# Single mutations in a nanobody against an LprI-like protein from Bacteroidota

The surface covered by the binder consisted of two mostly helical stretches of the target, one near its N-terminus and one farther along the chain, with a few adjoining loop residues. The target was a lysozyme inhibitor LprI-like N-terminal domain-containing protein from Bacteroidota, possibly represented here by a single domain. The binder was a 120-residue nanobody (VHH). All structures and binding outcomes described here were computed, not measured.

Target sequence: MNKIILSLLLTFSINCFSQTQAEINQKAYDIYDKADKNLNTVYQQILIKYKSDKLFVENLKKSQRIWITFRDAEMDMKYPNYPNYYYGSIQPTCRAIYLTELTESRIKNLTIWLNGIEEGDVCSGSVKTN

Starting nanobody: EVQLAESGGGLVEPGGSLRLSCAASGRDVNPGFLGWGRQAPGKQRELVATISRKRIQLYVDSVKGRFTISRDNAKNTVYLQMNSLKPEDTAVYYCNAYTKPEGGPGEESWGQGTQVTVSS

Co-folded model of the target and the binder:
Amino acid sequence: MNKIILSLLLTFSINCFSQTQAEINQKAYDIYDKADKNLNTVYQQILIKYKSDKLFVENLKKSQRIWITFRDAEMDMKYPNYPNYYYGSIQPTCRAIYLTELTESRIKNLTIWLNGIEEGDVCSGSVKTN
Amino acid sequence: EVQLAESGGGLVEPGGSLRLSCAASGRDVNPGFLGWGRQAPGKQRELVATISRKRIQLYVDSVKGRFTISRDNAKNTVYLQMNSLKPEDTAVYYCNAYTKPEGGPGEESWGQGTQVTVSS
């Protein structure tokens, strides 16, 4: 069998996967981008709903600034700056998934202030009662 | 090293369904991601879906809503349920795995492929 046919088959195999991996990585970051936008929406809604409670608002802003620093430290802890060969081509997808997990956990916690809490809960704190 | 064994390909009419399976085996196998790629005649191989060990599913737009990826972690097996098949889905489908051996870098592996033909 001719070497030309074998060469053509090998050539097609070499370049295929880097483009497809980039699309999968981008889809993972699109999911993170949506979670990040949702967090910003929840945060802004809380600022509006609680604008007359100045002490709470100042503490919320401080809490969110600290949380952003915490999120980035968590990312560095889980994915340290090891040499590039350590992580492989799926690494951006892995990072986006963990960013999404951290962001969704924060959304869940902050959403408590939008949902409110039942009257009579002695631990309600700043959360508005329904 | 991981070995990937695909099955479930065949001939199907447009609008039909097929279910692909791929078993991963080998020393220290527990793939962080399992997935599927495909190569149509005259085209480059493209990754179409992948699923993490925690079952987070990622799809390219061309198959989203029609294909469902799932995995059985106890068996290291990945499945691709393909519904509403179109002639454009005709390709050799390859199983894909991302693994990280103890003390080594991340590795990508591909199976030998299974033919899917969608023909009216």
């Amino acid at each position: 069998m001719n070497k030309i046919i074998l060469s053509l088959l090998l050539t097609f195999s070499i370049n295929c996967f880097s483009q497809t991996q980039a699309e999968i990585n981008q889809k993972a970051y699109d999911i993170y981008d949506k979670a990040d936008k949702n967090l910003n929406t929840v945060y802004q809604q809380i600022l509006i709903k609680y604008k007359s409670d100045k002490l709470f608002v100042e503490n919320l802003k401080k809490s969110q600034r600290i949380w952003i620093t915490f999120r980035d430290a968590e990312m560095d802890m889980k994915y340290p700056n090891y040499p590039n060969y350590y992580y492989g081509s799926i690494q951006p997808t892995c990072r986006a998934i963990y960013l999404t997990e951290l962001t969704e956990s924060r959304i869940k916690n902050l959403t408590i202030w939008l949902n409110g809490i039942e009257e009579g809960d002695v631990c309600s704190g700043s959360v508005k009662t329904n | 090293e991981v070995q990937l064994a695909e099955s479930g390909g065949g001939l199907v009419e447009p609008g039909g369904s097929l279910r692909l399976s791929c078993a991963a085996s080998g020393r220290d196998v527990n793939p962080g991601f399992l997935g599927w790629g495909r190569q149509a005649p005259g085209k480059q191989r493209e990754l179409v879906a992948t699923i993490s060990r925690k079952r987070i599913q990622l799809y390219v737009d061309s198959v989203k809503g029609r294909f469902t990826i799932s995995r059985d972690n106890a068996k290291n097996t990945v499945y691709l349920q393909m519904n509403s098949l179109k002639p454009e889905d005709t390709a050799v489908y390859y199983c894909n795995a991302y693994t990280k051996p103890e003390g080594g870098p991340g590795e990508e592996s591909w199976g030998q492929g299974t033919q899917v033909t969608v023909s009216s």

The site lay within target residues Ile14 to Ile31 and Tyr85 to Glu101. Numbering is sequential along each chain and follows no antibody scheme. Every mutation was made in the nanobody, and each mutant was compared with its parent, the best design up to that point.

## 1. G106A

Gly106 lay in CDR3 of the starting design, which could not be placed reliably on the target, so its contacts were unknown. G106A was predicted to strengthen binding, and the mutant became the parent. Ala106 lightly brushed target Tyr85, Tyr86, Tyr87 and Gly88. Alanine restricts the backbone more than glycine does while adding little bulk, so it may have steadied the loop beside these residues.

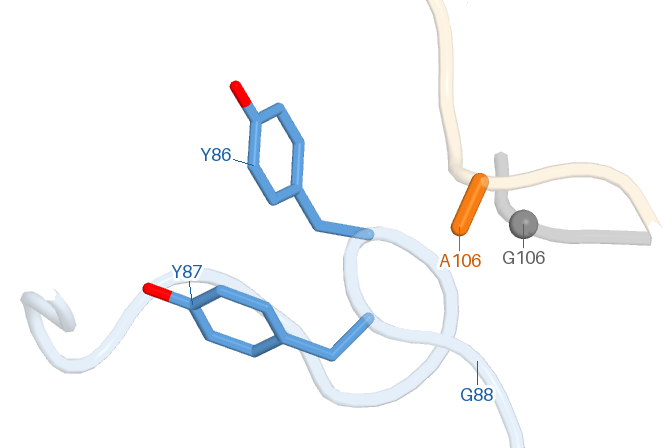
G106A beside target Tyr86, Tyr87 and Gly88, with the old side chain in gray, the new one in orange and target residues in blue. Dashes in these pictures mark polar contacts in a single prediction; the text follows the consensus of the predictions, so the two can differ.

## 2. Y98L

Tyr98 in CDR3 formed a hydrogen bond to target Gln21 and lay against Ile90. With Y98L, predicted affinity fell sharply. The mutant had no dependable binding orientation. Leucine is hydrophobic but shorter and not flat, which suggested that the position needed the broad face of an aromatic ring.

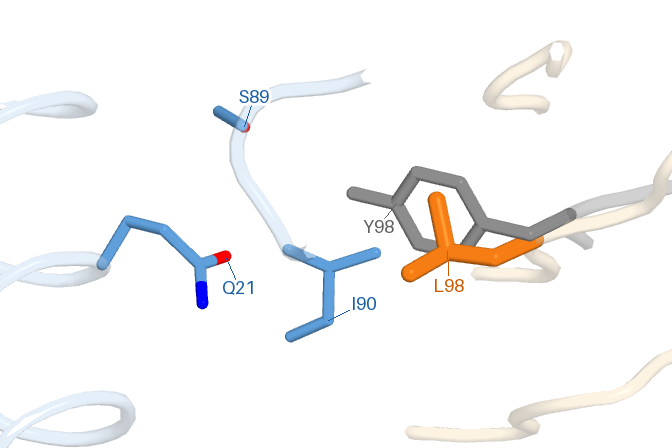
Y98L with target Gln21, Ser89 and Ile90.

## 3. T50S

T50S removed a methyl group from CDR2 residue Thr50, which made only marginal contact with target Ile24. The mutation was predicted to destabilize the complex greatly, and the docking became uncertain. So slight a contact did not readily explain the loss, although threonine's branched shape may have supported the local structure of the nanobody.

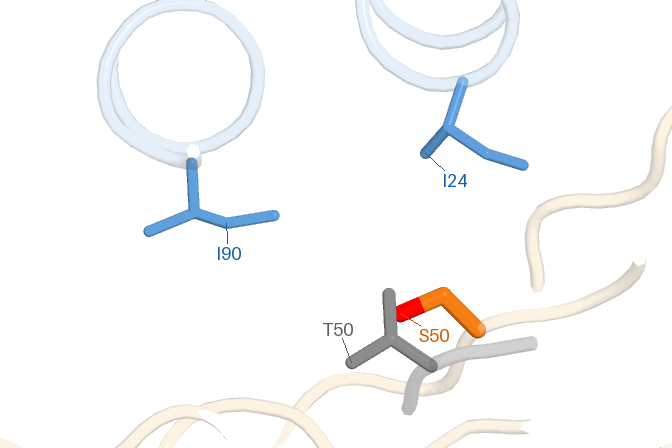
T50S near target Ile24 and Ile90.

## 4. A106L

A106L enlarged Ala106, which grazed the target from Tyr85 to Gly88. Predicted affinity was lower than the parent's, and no reliable binding mode emerged. A branched leucine probably did not fit well where CDR3 ran close to this stretch.

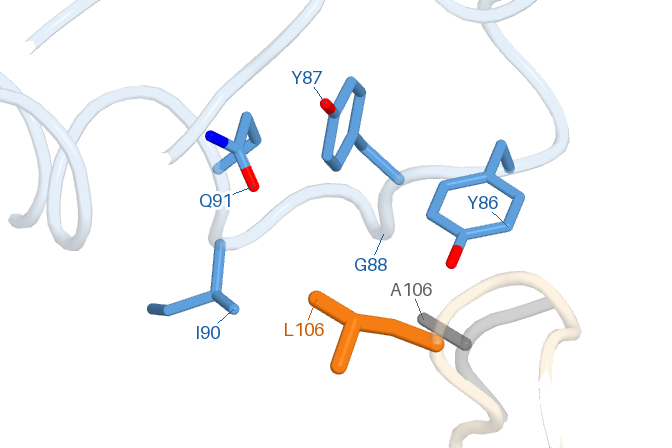
A106L laid onto the parent's pose, with target Tyr86, Tyr87, Gly88, Ile90 and Gln91.

## 5. L58V

Leu58 in CDR2 rested against target Ile24, Lys27, Ala28 and Thr93, spanning both stretches of the site. Shortening it with L58V was predicted to weaken binding considerably. The nanobody's position on the target became unresolved. Valine kept the hydrophobic character but probably lacked the reach to fill the space between the helices.

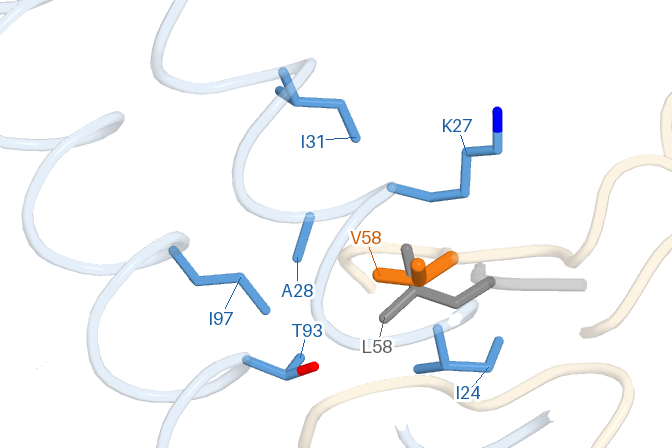
L58V among target Ile24, Lys27, Ala28, Ile31, Thr93 and Ile97.

## 6. P105I

Pro105 in CDR3 had glancing contacts with target Tyr85 and Tyr86. Predicted affinity decreased with P105I. The mutant could not be docked with confidence. Proline constrains the backbone, and isoleucine's larger hydrophobic surface apparently did not make up for losing that constraint.

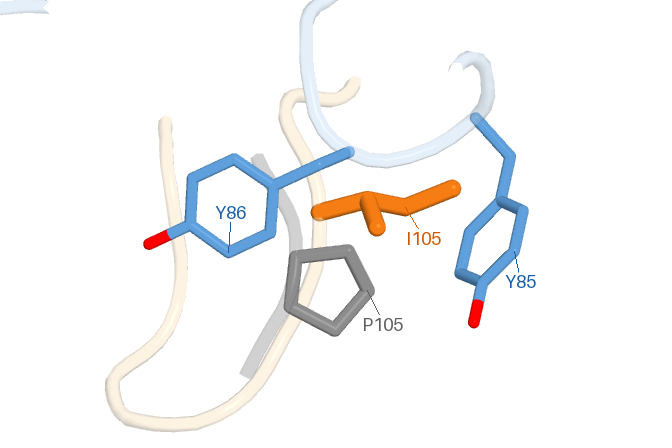
P105I next to target Tyr85 and Tyr86.

## 7. Y98W

Y98W replaced Tyr98, which touched target Ile90 and hydrogen-bonded to Gln21, with a larger aromatic residue. Predicted affinity rose substantially, and G106A+Y98W became the parent. Trp98 lay against both Gly88 and Ile90, without the bond to Gln21. Glycine has no side chain, so a flat indole ring can approach its backbone closely. Together with the leucine result, this suggested that aromatic surface mattered more here than the hydrogen bond.

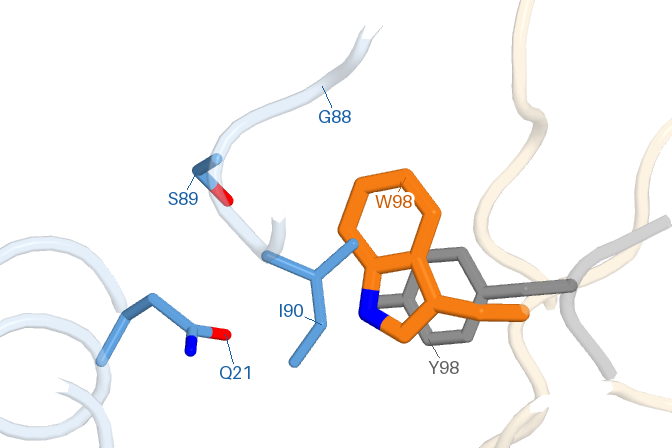
Y98W with target Gln21, Gly88, Ser89 and Ile90.

## 8. A106R

In this parent, Ala106 shared a main-chain hydrogen bond with target Tyr86. A106R was predicted to destabilize the complex severely. Arg106 contacted Tyr86 and Tyr87, but the main-chain bond was gone. Nanobody Lys100 also lost its hydrogen bond and packing with Tyr86, and Pro105 lost its contact with the same residue. The long side chain seemed to have displaced CDR3, consistent with the poor tolerance of leucine at this position.

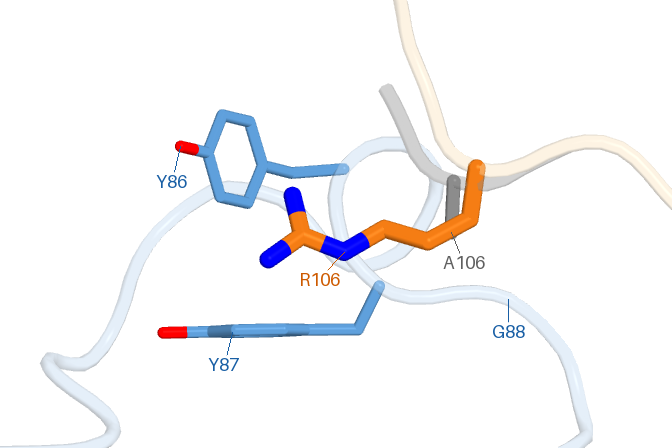
A106R beside target Tyr86, Tyr87 and Gly88.

## 9. S52P

Ser52 in CDR2 only just reached target Ile97. For S52P, predicted affinity was much lower. Pro52 made fuller contact with Ile97, but nanobody Ile56 no longer did. Proline probably reshaped a loop that suited a small, polar serine, gaining one contact at the expense of another.

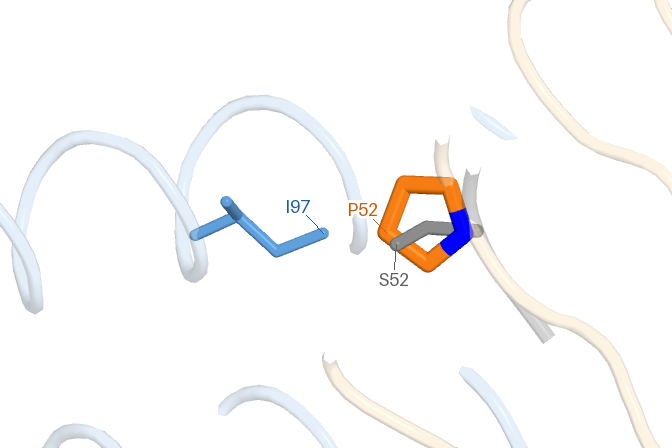
S52P near target Ile97.

## 10. E108F

Glu108 in CDR3 had no consistent contact with the target. E108F was predicted to stabilize the complex and was carried forward, making G106A+Y98W+E108F the parent. Phe108 settled against target Phe17, and this pairing of nonpolar rings was the likely source of the gain. Elsewhere, nanobody Thr50 now pressed against target Ile24 and Val60 against Thr20, suggesting a small shift of the whole binder. Nanobody Lys64 also came near target Lys27, a potentially repulsive pairing that did not cancel the benefit.

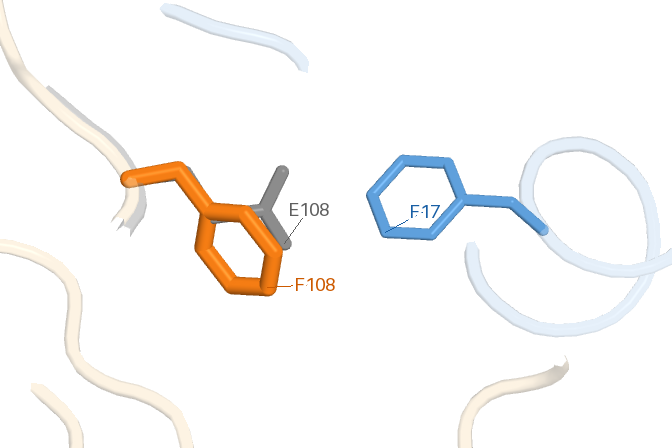
E108F with target Phe17.

## 11. S52I

S52I put a branched hydrophobic side chain in place of Ser52, which still had only a faint contact with target Ile97. Predicted affinity fell steeply, and the model gave no trustworthy arrangement of the two chains. Despite the hydrophobic neighbor, there may have been too little room for anything much larger than serine.

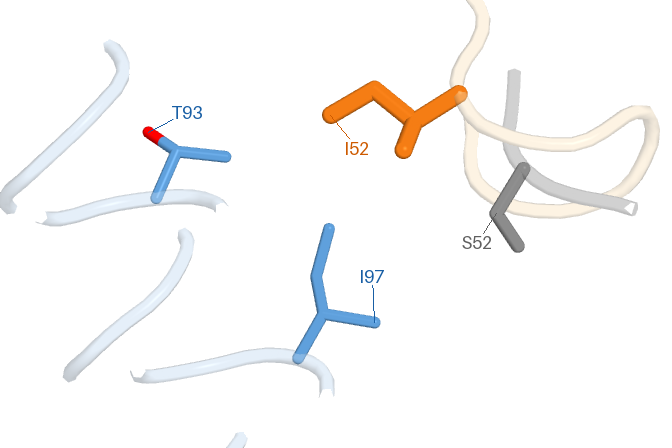
S52I near target Thr93 and Ile97.

## 12. S52R

S52R gave the same serine, at the edge of target Ile97, a long and positively charged replacement. The mutation was predicted to weaken binding markedly. Arg52 lay close to the like charge of target Lys78. The salt bridge from nanobody Lys54 to target Glu101 was lost, as was the contact of Leu47 with target Ile24. Repulsion may have contributed, but the losses with uncharged proline and isoleucine pointed to a more general need for a small residue that preserved the shape of CDR2.

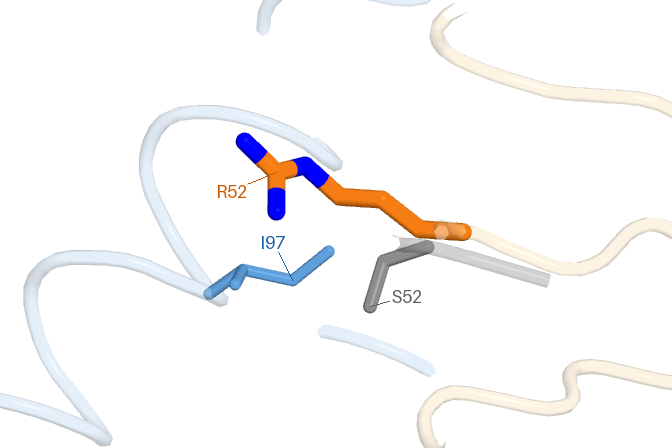
S52R near target Ile97.

## 13. T50I

Thr50 now sat firmly against target Ile24, and T50I exchanged its hydroxyl for an ethyl group. A large decrease in predicted affinity followed. Ile50 kept the Ile24 contact, but three CDR3 interactions disappeared: Trp98 with target Gly88, Pro105 with Tyr85, and the main-chain bond from Ala106 to Tyr86. The extra bulk may have shifted the nanobody on the target. Since serine also fared badly, the position seemed to require threonine's particular size and shape.

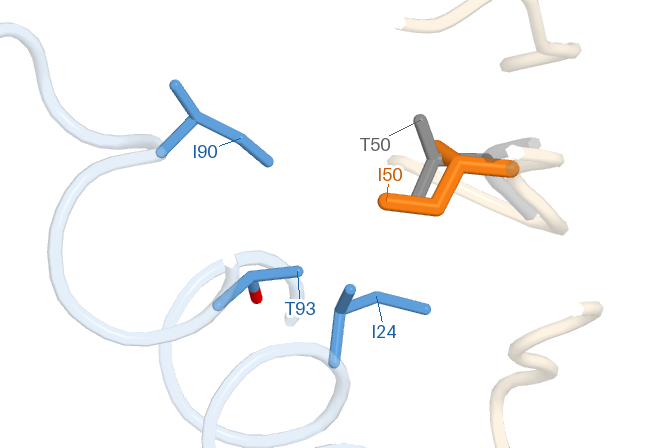
T50I with target Ile24, Ile90 and Thr93.

## 14. F33P

Phe33 in CDR1 was nestled against target Ile90, Thr93, Cys94 and Ile97, all on one helix. F33P was predicted to destabilize the complex strongly. No well-defined binding geometry remained. Proline probably could not cover this largely nonpolar patch as the phenyl ring had, and it may also have distorted the backbone.

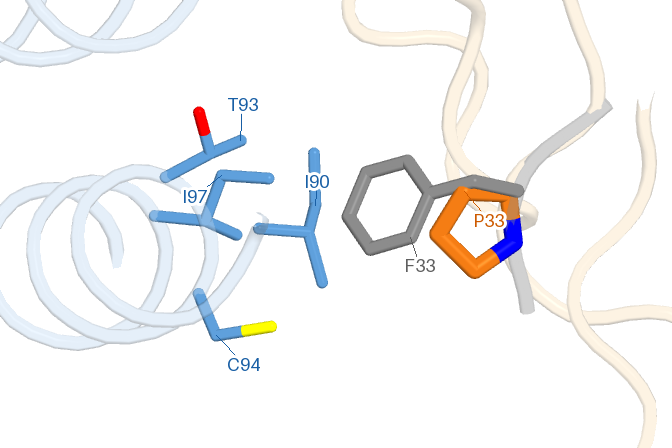
F33P superimposed on the parent's pose, with target Ile90, Thr93, Cys94 and Ile97.

## 15. W98R

W98R replaced the indole that covered target Gly88 and Ile90 with a flexible, charged side chain. Predicted affinity was far lower, and the placement of the nanobody became unreliable. Arginine has the length, but it probably matched this uncharged surface poorly. Across the four residues tested here, the two aromatics fared best, with the larger ring ahead.

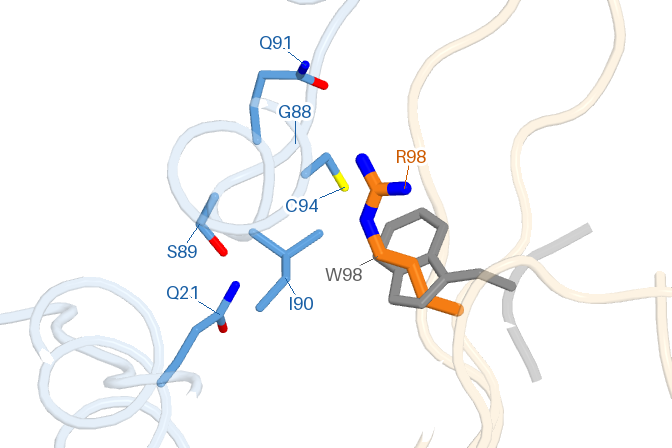
W98R among target Gln21, Gly88, Ser89, Ile90, Gln91 and Cys94.

## 16. P105M

In this parent, Pro105 lay snugly against target Tyr85 and Tyr86. With P105M, predicted affinity decreased. Met105 retained the Tyr85 contact but lost Tyr86. As with isoleucine, an open-chain hydrophobic residue apparently could not substitute for the compact ring and fixed backbone of proline.

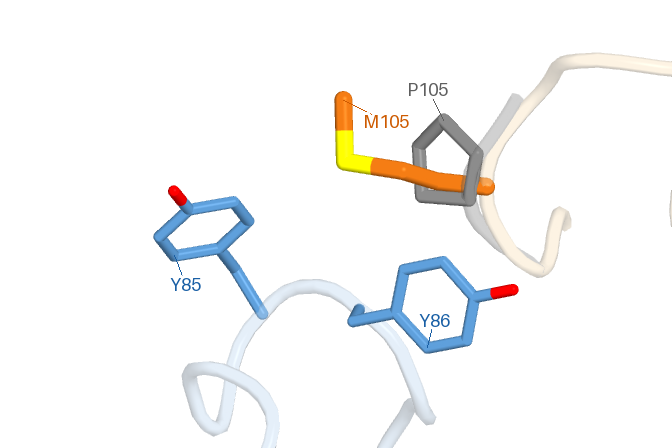
P105M next to target Tyr85 and Tyr86.

## 17. F33E

F33E introduced a carboxylate where Phe33 met target Ile90, Thr93, Cys94 and Ile97. It was predicted to weaken binding greatly, and the mutant had no credible docked structure. Burying a charge against these residues would be costly. The loss of the aromatic ring, shared with F33P, was the likely common cause.

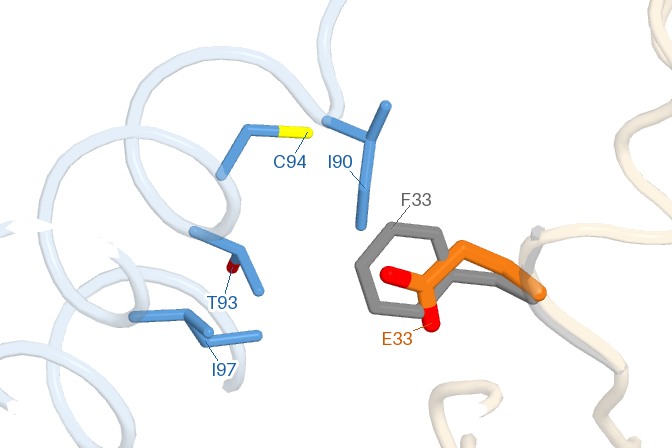
F33E superimposed on the parent's pose, with target Ile90, Thr93, Cys94 and Ile97.

## The resulting design

The best design overall was G106A+Y98W+E108F, with all three mutations in CDR3. Its predicted affinity was much higher than that of the starting nanobody, and its interface was modelled with confidence.

Final nanobody: EVQLAESGGGLVEPGGSLRLSCAASGRDVNPGFLGWGRQAPGKQRELVATISRKRIQLYVDSVKGRFTISRDNAKNTVYLQMNSLKPEDTAVYYCNAWTKPEGGPAEFSWGQGTQVTVSS

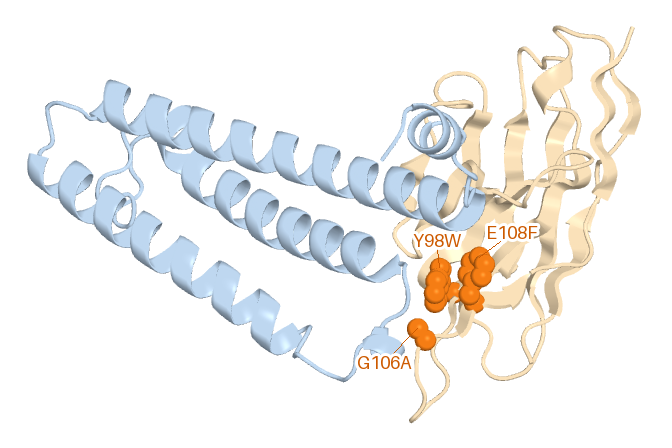
The whole final complex, with the target in pale blue, the nanobody in pale orange and the side chains that differ from the start as orange spheres.

## What the predictions favored at this site

The predictions favored aromatic side chains on three patches of the target. These were nanobody Phe33 against Ile90, Thr93, Cys94 and Ile97, Trp98 over Gly88 and Ile90, and Phe108 against Phe17. Leu58 appeared to need its full length to cover target Ile24, Lys27 and Ala28.

Compact residues were preferred where the chains ran close together. Pro105 and Ala106 suited target Tyr85 to Tyr87, with a main-chain hydrogen bond between Ala106 and Tyr86. In CDR2, Thr50 beside target Ile24 and Ser52 beside Ile97 outperformed every replacement tested.

Other contacts were present in the model but were not tested by mutation. Nanobody framework residues Gln44 to Leu47, Val60 and Trp110 lined the target from Cys16 to Ile24, and Ile56 met target Ile97. Lys100 hydrogen-bonded to target Tyr86, while Lys54 and Asp61 formed salt bridges with target Glu101 and Lys27, respectively.

The predictions argued against charged or nonaromatic residues at nanobody positions 33 and 98, shortening Leu58, replacing Pro105, and adding bulk at 50, 52 or 106. They favored new nonpolar contact only where it could be gained without displacing the rest of the interface.